Target, a LuxR family transcriptional regulator from Cyanophyceae: MPFQASGTDNSSFKHQPIAPTSNSSCILSAEHQHELQSILMAEEGILGMVVLTETREVVDIDLGAQRIFNQIKTVSAQSERIPEEVWCVAQALIESRAIFPEHNWQIEFKFAASTALALRVQARWLVAPGDHPYVVLLFLEVKQSLRERALCEARKCNLTARELEVWLLFQANHTYRQIADKLYITLNTVKKHMKNIHAKRRSVLDFEEEWA

Starting antibody Fv: VH: DVQLQESGPSLVKPSQTLSLTCSVTGDSIFFSILSWIRKFPGNRLEYMGYVFYNGDTDYNPSLKSRISITRDTSKNQYYLDLNSVTTEDTATYYCANGLDRYWGQGTLVTVSA VL: DIVLTQSPATLSVTPGNSVSLSCRASQSVKKYLHWYQQKSHESPRLLIKYATTDVSGIPSRFRGRGRGTRFRLSINSVETEDFGMYFCQQNKNTPLTFGGGTKLEIK

Predicted starting complex, target first:
């Protein structure tokens, strides 16, 4: 299995499949396993993976997916290996193919596994020649844009509206002079805003360290 | 159990917009695909269109310029708007979830002056 | 559009006898043909999917056959509860289409 980058950086989380139950790896044919590896190598930011039958049976599951399932607290977790919310994504894929069988479906949802974990769930078919297809669910890190990160920082630090405008441009790699030109203010005004922004950011950082 | 229920006016005047709601209970519509289907007098059935899990739509080309299908996952509802109706749009309107799962009971809409 | 032609339009039968309903497609739909039943004042109910596949909860007297352009629904030993409308439906191509229906009525 290839290693995958996590949502924090490329080295902090690697895809580590759970060793299947003693019988799970014997269910997937060599052709299915080859196709699965191709899928896993083509995607970045995989946090977890599970392979299912159309009847909700787990064929393969990794440690990442198991950790994600443990964070999803539902009634179905008591009687099923797959949380109901996760199974519903697989059902959407299955129903899409049932309605439009000649279309190659790939379905993706944004999903909040917990208050601390948001992710993308991607459902796709695992197909091998002459054999029954399976459903693959990939749990992917949410790609947060530079703009979204800057807005989050602005809220966290209570930036003023003008400070936010300066901060967004700075995070988009504009120089102070380019920022001044774009906002129709002086270079010195930009420097003042950046000084205030850094002071506010330092204050929030000091607070977090004191309470960590 | 999942249940679907159509609601809206039973009488609409020609040239107006026909607006129907499909309310779903017993399961979330967040991951579902829904179709609107109508049955004309004389028992002819017609698929009008679909709305997918992400809000994308696929409309019957015969209706494409007049139809809009939308959803509101927070209300667990689907909506049908059919513009510029004529008496030929008189039919029983159904919402249905998936190929073989659930149909609403249908609502008759008559288009008449 | 794929046109599905059902025949006969009406089929009269005495309960206990067997019948066969026909559906012909204007072009191949492979196995992507399904059969629905609609009784008076009820919504349609799926009987057979993918031309020949049984549906859970449907009596075994309903049997589908065919592939490509020619399809049949058989009902062995018709019961009084079987009377109503029968539609074939294809999902090979968009728009999805229904046949015109066969009315099964008591003789």
């Amino acid at each position: 299995m290839p290693f995958q980058a996590s949502g924090t950086d490329n080295s902090s989380f690697k895809h580590q499949p759970i060793a299947p139950t003693s019988n799970s790896s014997c269910i997937l044919s060599a052709e299915h396993q080859h196709e699965l590896q191709s899928i896993l190598m083509a995607e970045e930011g995989i946090l977890g993976m599970v392979v299912l039958t159309e009847t909700r049976e787990v064929v393969d599951i990794d440690l990442g997916a198991q950790r994600i399932f443990n964070q999803i607290k539902t009634v179905s977790a008591q009687s099923e290996r797959i949380p109901e919310e996760v199974w519903c994504v697989a059902q959407a894929l299955i129903e899409s193919r049932a309605i439009f069988p000649e279309h190659n479906w790939q379905i993706e949802f944004k999903f909040a596994a917990s208050t601390a974990l948001a992710l993308r769930v991607q459902a796709r078919w695992l197909v091998a020649p002459g054999d029954h297809p399976y459903v693959v669910l990939l749990f992917l890190e949410v790609k947060q844009s530079l703009r979204e990160r800057a807005l989050c920082e602005a809220r966290k630090c209570n930036l003023t509206a003008r400070e936010l405008e300066v901060w967004l441009l700075f995070q988009a790699n504009h120089t102070y002079r380019q920022i001044a030109d774009k906002l129709y203010i002086t270079l010195n005004t930009v420097k003042k805003h950046m000084k205030n922004i850094h002071a506010k950011r330092r204050s929030v950082l000091d607070f977090e360290e004191e309470w960590a | 159990d999942v249940q679907l229920q159509e609601s809206g006016p039973s009488l609409v005047k020609p040239s107006q917009t026909l607006s129907l709601t499909c309310s779903v209970t017993g399961d979330s519509i967040f991951f579902s695909i829904l179709s609107w289907i109508r049955k004309f007098p004389g028992n002819r059935l017609e698929y009008m269109g679909y709305v997918f899990y992400n809000g994308d739509t696929d409309y019957n080309p015969s209706l494409k310029s007049r139809i809009s299908i939308t959803r509101d996952t927070s209300k667990n509802q689907y909506y049908l708007d059919l513009n510029s109706v004529t008496t030929e749009d008189t039919a029983t309107y159904y919402c249905a979830n998936g190929l073989d799962r659930y149909w609403g009971q249908g609502t008759l809409v008559t288009v008449s002056a | 559009d794929i046109v599905l032609t059902q025949s006969p339009a009406t089929l009269s039968v005495t309960p206990g006898n067997s019948v066969s309903l026909s559906c012909r497609a204007s072009q191949s739909v492979k196995k992507y043909l399904h059969w629905y039943q609609q009784k008076s004042h009820e919504s349609p109910r799926l009987l057979i999917k993918y031309a020949t596949t049984d549906v859970s909860g449907i009596p075994s007297r309903f049997r589908g056959r065919g592939r490509g352009t020619r399809f049949r629904l058989s009902i062995n030993s018709v019961e009084t509860e079987d009377f109503g409308m029968y539609f074939c439906q294809q999902n090979k191509n968009t728009p999805l289409t229904f046949g015109g229906g066969t009315k099964l009525e008591i003789k």

The site comprised a helical stretch of the target from E84 to I99, the following loop through F100, E102 and W105, and strand residues I107 and F109, with T55 and W211 nearby. All structures and effects on binding were computed, and none was measured. Binder residues carry the prefix VH or VL and are numbered sequentially along each chain; residues without a prefix belong to the target.

The first mutant combined VH F31G in CDR-H1 with VH Y53P in CDR-H2. Neither aromatic had assignable contacts, because the starting Fv, the initial incumbent, could not be placed reliably on the target. Predicted affinity stayed about level, and the swaps were not kept. The placement remained uncertain.

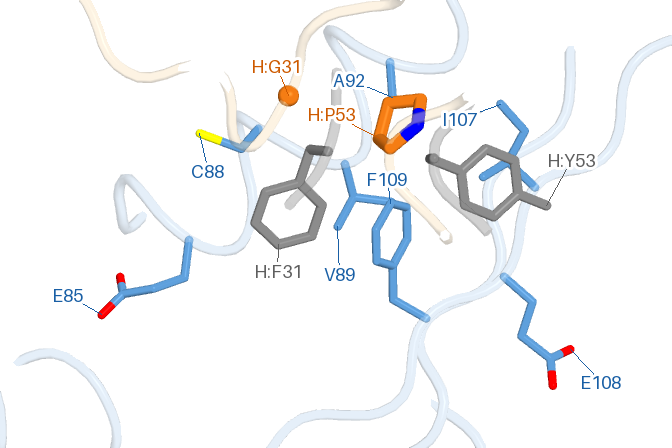
VH F31G and VH Y53P near target C88, A92, I107 and F109, with old side chains in gray, new ones in orange and target residues in blue. These views use one predicted model apiece and draw its polar contacts as dashes; the text goes by what most predictions agree on, which may be fewer bonds.

VL Y32G and VL L96P altered CDR-L1 and CDR-L3 at positions with no known partners. The calculation disfavored the pair. Glycine loosens a backbone and proline restricts it, but no dependable pose linked either property to the result.

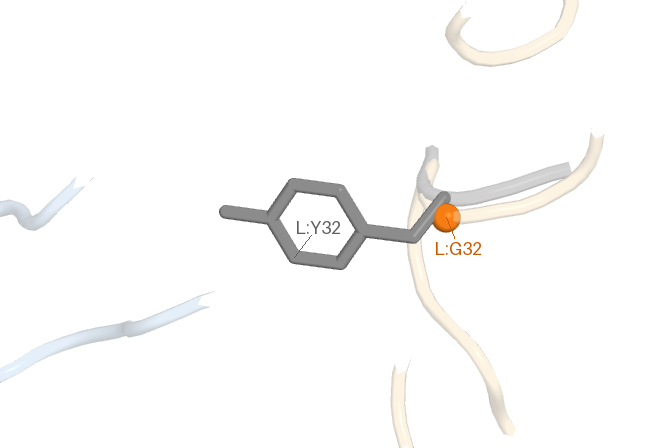
VL Y32G, with the old binder laid onto the new pose and no target residue close enough to draw.

VH F52Y, VH L99Y, VL K30P and VL Y32E came together, again replacing residues whose contacts were undefined. Predicted affinity fell. This mutant also failed to settle on the target, leaving the cause open.

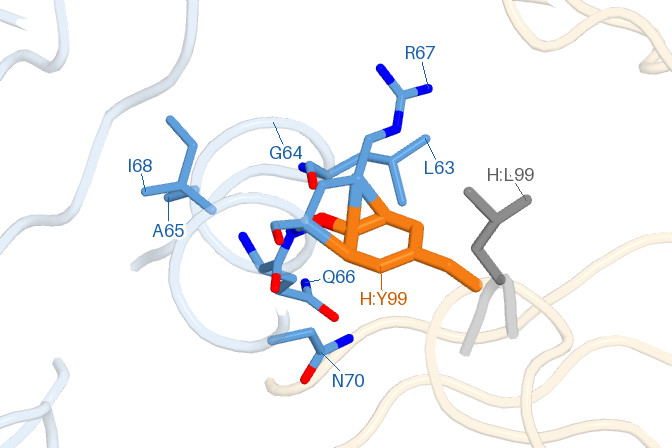
VH L99Y near target L63, Q66 and R67, with the old binder laid onto the new pose.

Another mutant joined VH F52I to VL N91W and VL K92H, removing a ring from CDR-H2 and adding rings to CDR-L3, where no contacts were yet established. The predicted effect was negative. The model was too uncertain to single out any swap.

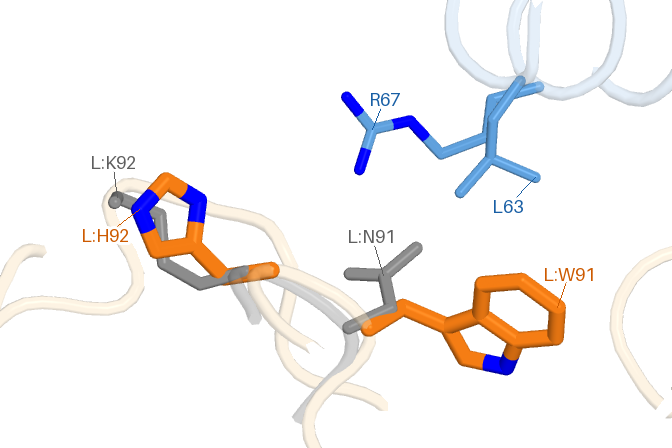
VL N91W and VL K92H near target L63 and R67, with the old binder laid onto the new pose.

VH F30Y, VH F31W and VH I33L reshaped the still unplaced CDR-H1, while VL N91D added an acid to CDR-L3. The mutant was inferior by the score. No trustworthy interface emerged to explain why.

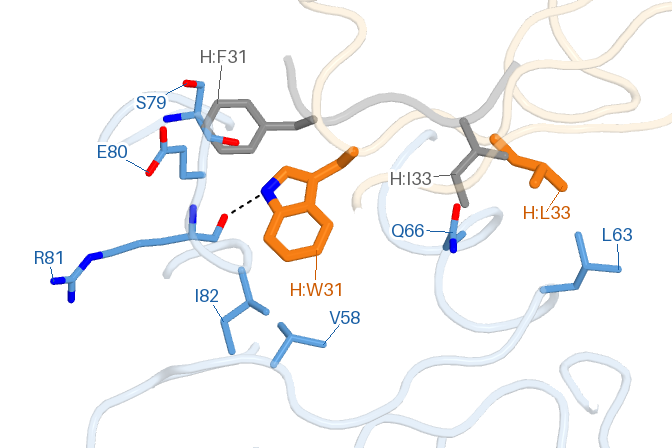
VH F31W and VH I33L near target V58, L63 and I82, with the old binder laid onto the new pose.

VH Y50L, VH R101N, VL Y32K and VL L96Q were likewise made without defined contacts for the old residues. They were predicted to impair binding. The pose stayed unresolved, and the starting Fv remained the incumbent.

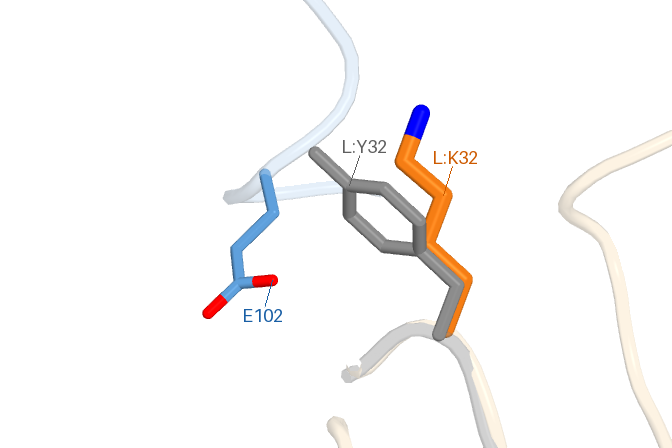
VL Y32K near target E102, with the old binder laid onto the new pose.

VH Y53F removed only the hydroxyl from a CDR-H2 tyrosine with no assigned partner. Predicted affinity rose sharply, and this mutant became the incumbent. The Fv now had a defined pose, with VH F53 resting against A92, I107 and F109. This nonpolar patch between helix and strand probably suited a bare ring, whereas burying a hydroxyl there would cost hydrogen bonds to water.

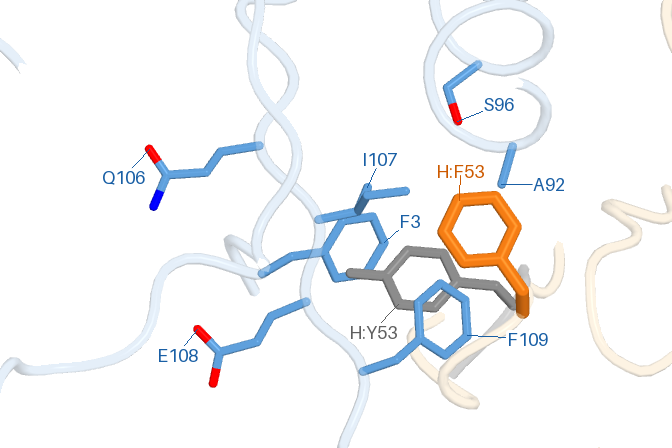
VH Y53F near target A92, I107 and F109.

VH F52V shortened a side chain lying against F100 and W105, and VH F53Y returned the hydroxyl to the ring on A92, I107 and F109. The calculation strongly disfavored the combination. The defined pose disappeared, consistent with the earlier behavior of tyrosine at VH 53, although loss of the neighboring ring may have contributed.

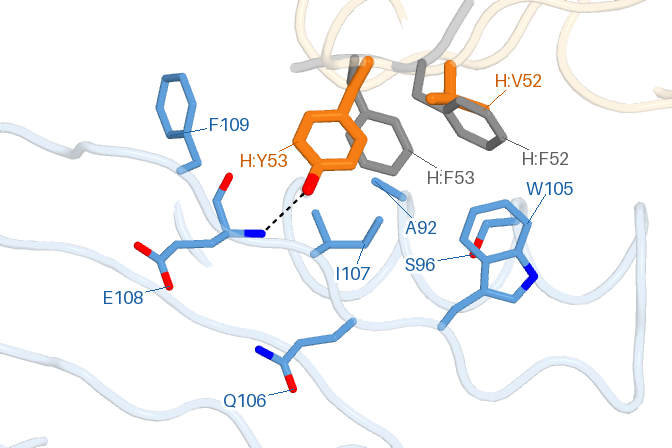
VH F53Y and VH F52V near target A92, W105, I107 and F109.

VH D56N changed a residue with no stable target contact, while VH G98A changed a CDR-H3 glycine whose backbone hydrogen-bonded to E95. Predicted affinity fell. VH N56 remained unengaged, and VH A98 touched I99 but lacked the bond to E95. The small nonpolar contact may not have repaid that loss, though the swaps were not separated.

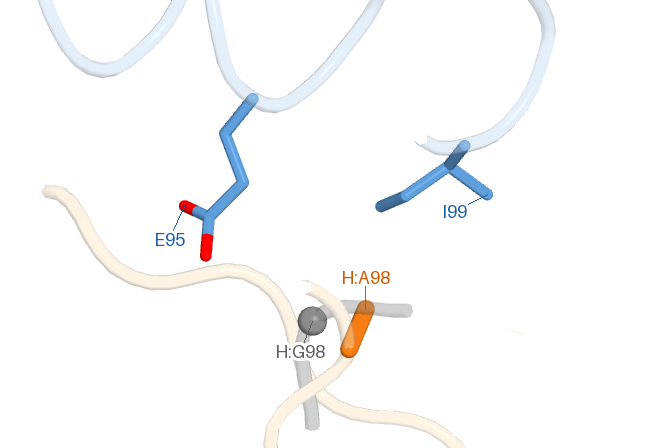
VH G98A near target E95 and I99.

VH F30I replaced a ring that touched F109, alongside VH S32M, VH N54D and VH D56N at positions without persistent contacts. The mutant was superior by the score and became the incumbent. VH I30 still met F109, and VH D54 reached F3 near the target's N terminus. VH M32 and VH N56 found no lasting partners, and VL Y32 lost contact with E102. These mixed changes did not reveal which swap helped.

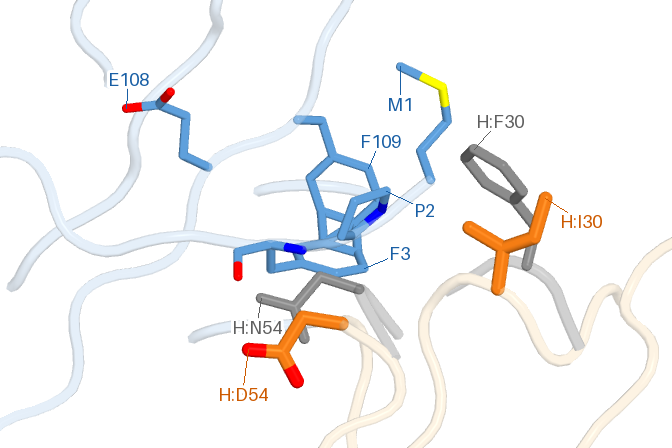
VH F30I and VH N54D near target F3, E108 and F109.

VH F31G removed a ring that lay across C88, V89, A92 and F109. With it came VH G98A and VH L99T, at residues that only grazed E95 and I99, and in the leucine's case also A98. The set was predicted to improve binding and was carried forward. The pose shifted: VH G31 formed a backbone-to-backbone hydrogen bond with A92, VH A98 contacted E95 and I99, and VH T99 met I94 and E95. The backbones of VH I33 and VH A98 bonded to E95, and VH I30 reached C88.

Removing bulk may have let the loop backbones approach the helix, although no swap was isolated. The shift had apparent costs too. VH D27 came near the like-charged E84, VH Y50 left F100, VH F52 left W105, and VL N91 lost its bond to the I99 backbone.

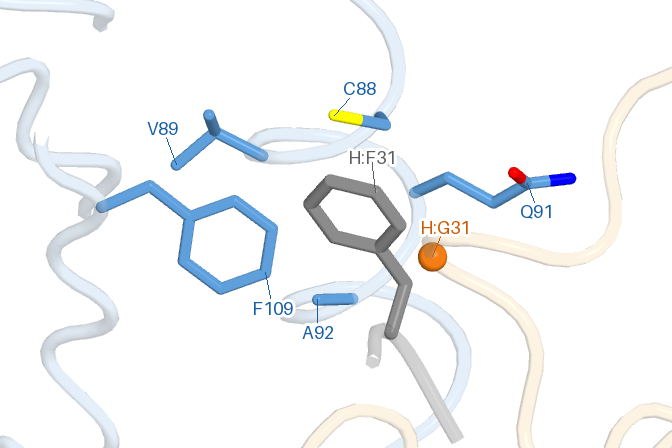
VH F31G near target C88, V89, A92 and F109.

VH F53P, made alone, put proline in place of the ring contacting A92, I107 and F109. The predicted effect was strongly negative. The Fv could no longer be placed reliably, probably because proline could not cover that patch and also constrained the loop.

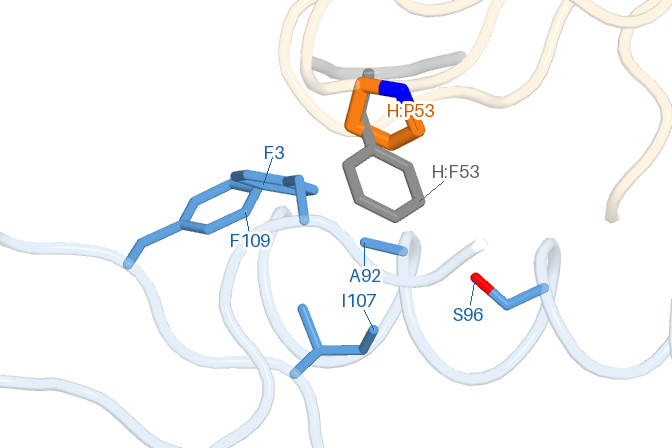
VH F53P near target A92, I107 and F109, with the mutant laid onto the earlier design's pose.

VH I33V trimmed a residue that touched E95, S96 and I99 and bonded to E95 through its backbone. VH D58L replaced an acid at the fringe of F100. The calculation favored the pair, making it the incumbent. VH L58 lay against F100, and VH V33 kept both interactions with E95. VH F52 gained S96, I99 and W211, while VH A98 lost its hydrogen bond to E95. Leucine plausibly suited the F100 ring better than a carboxylate did, and valine may have made room for VH F52.

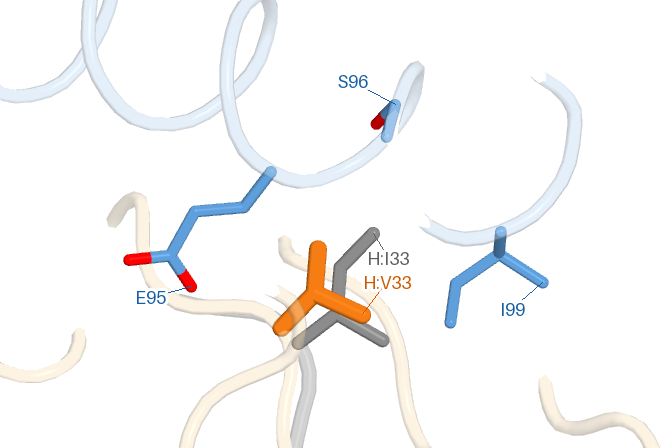
VH I33V near target E95, S96 and I99.

The next mutant carried VH S28T, VH V33S, VH T99Y and VL T94D. In the incumbent, VH S28 touched E84, VH V33 and VH T99 engaged E95, and VL T94 touched F100. Predicted affinity fell steeply. No reliable pose remained to show why; crowding by tyrosine near E95, loss of the valine's packing and a charge beside F100 were all possible causes.

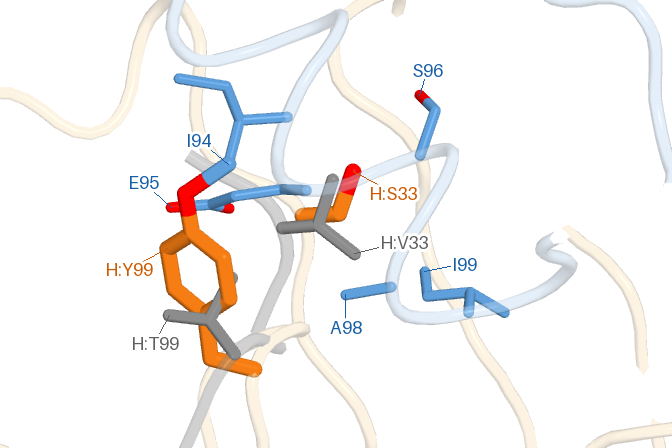
VH T99Y and VH V33S near target I94, E95 and I99.

VH D100G and VH R101L removed charges from CDR-H3, where the aspartate had no regular partner and the arginine only brushed T55. The accompanying VL T94Q lengthened a side chain on F100. The predicted effect was roughly neutral, and the incumbent stayed. VL Q94 kept F100 and bonded to the I99 backbone, while neither new CDR-H3 residue engaged the target. VH V33 gained I99 and VH S28 lost E84, so gains and losses may have cancelled.

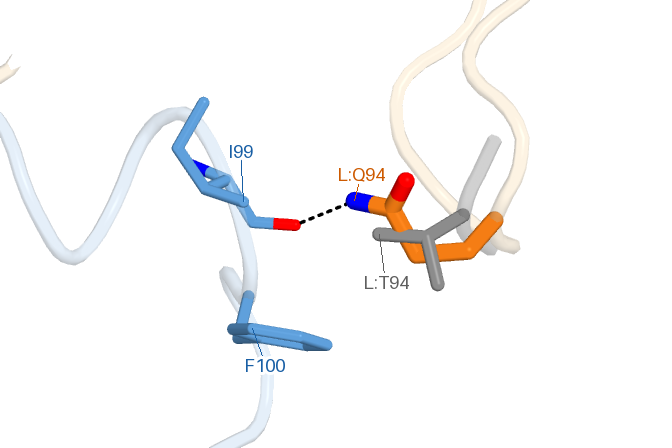
VL T94Q near target I99 and F100.

VH F52Y added a hydroxyl to the ring nestled among S96, I99, F100, W105 and W211. This single swap was predicted to impair binding. The tyrosine retained only I99 and F100, and VH N56 lost its contact with W211. The hydroxyl probably kept the ring from seating against the tryptophans.

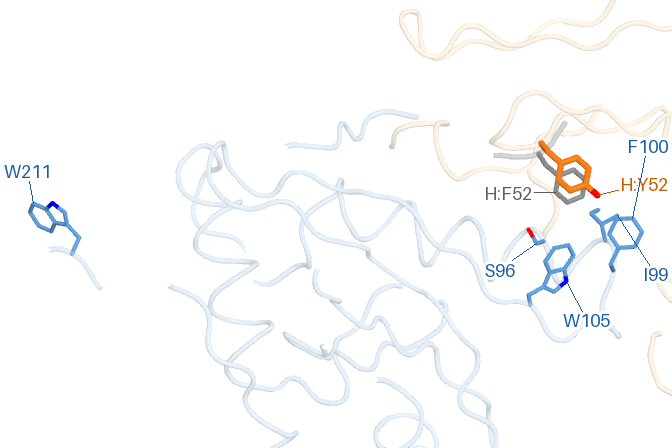
VH F52Y near target S96, I99, F100, W105 and W211.

VH F53V put a small branched side chain in place of the ring on A92, I107 and F109, and VH R101H replaced the arginine that skimmed T55. The mutant was far inferior by the score. Its pose was undefined. Valine's short reach seemed the likelier cause, since VH R101 had earlier been replaced in a mutant with little net change.

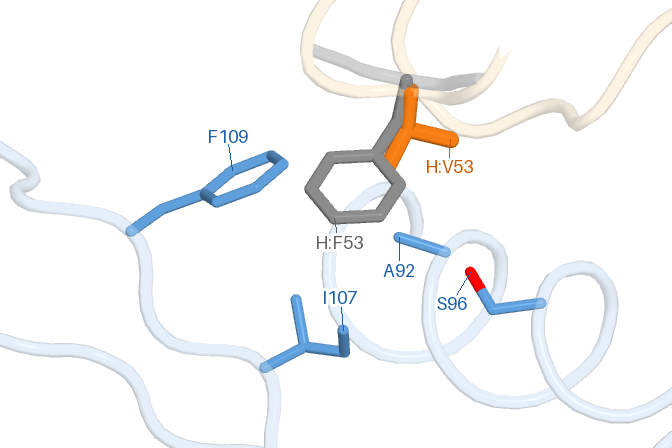
VH F53V near target A92, I107 and F109, with the mutant laid onto the earlier design's pose.

The best design overall was the incumbent established by VH I33V and VH D58L: VH: DVQLQESGPSLVKPSQTLSLTCSVTGDSIIGMVLSWIRKFPGNRLEYMGYVFFDGNTLYNPSLKSRISITRDTSKNQYYLDLNSVTTEDTATYYCANATDRYWGQGTLVTVSA VL: DIVLTQSPATLSVTPGNSVSLSCRASQSVKKYLHWYQQKSHESPRLLIKYATTDVSGIPSRFRGRGRGTRFRLSINSVETEDFGMYFCQQNKNTPLTFGGGTKLEIK

Its VH carried F30I, F31G, S32M, I33V, Y53F, N54D, D56N, D58L, G98A and L99T, and its VL was unchanged. Its predicted affinity was far above that of the starting Fv, and its interface was modelled with confidence.

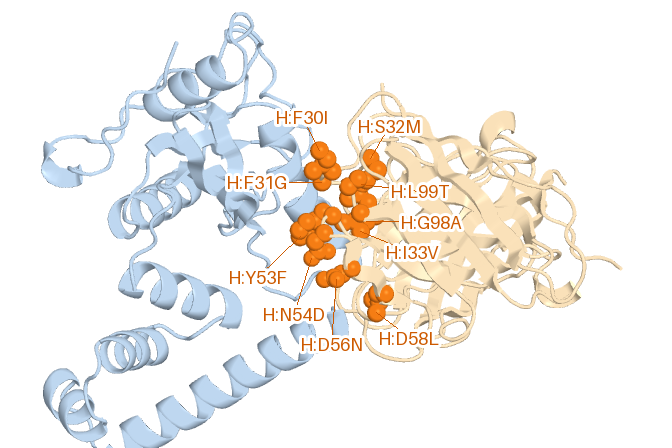
The whole final complex, with the target in pale blue, the binder in pale orange and side chains that differ from the start as orange spheres.

Above all, the predictions favored phenylalanine at VH 53, against A92, I107 and F109. They also favored phenylalanine at VH 52, among I99, F100, W105 and W211. Along the helix they favored compact residues, though only on the evidence of combined swaps: VH G31 for a backbone bond to A92, and VH V33, VH A98 and VH T99 around E95, which hydrogen-bonded to VH N97 and the VH V33 backbone. On the target's loop, the favored design set uncharged VH L58 and VL T94 against F100, while VL K30 and VL K92 formed salt bridges with E102 whose value was not tested separately.

The clearest things to avoid were a hydroxyl on either CDR-H2 phenylalanine and loss of the ring at VH 53. With less certainty, the predictions also argued against a bulky residue at VH 99, serine at VH 33 and an acid facing F100.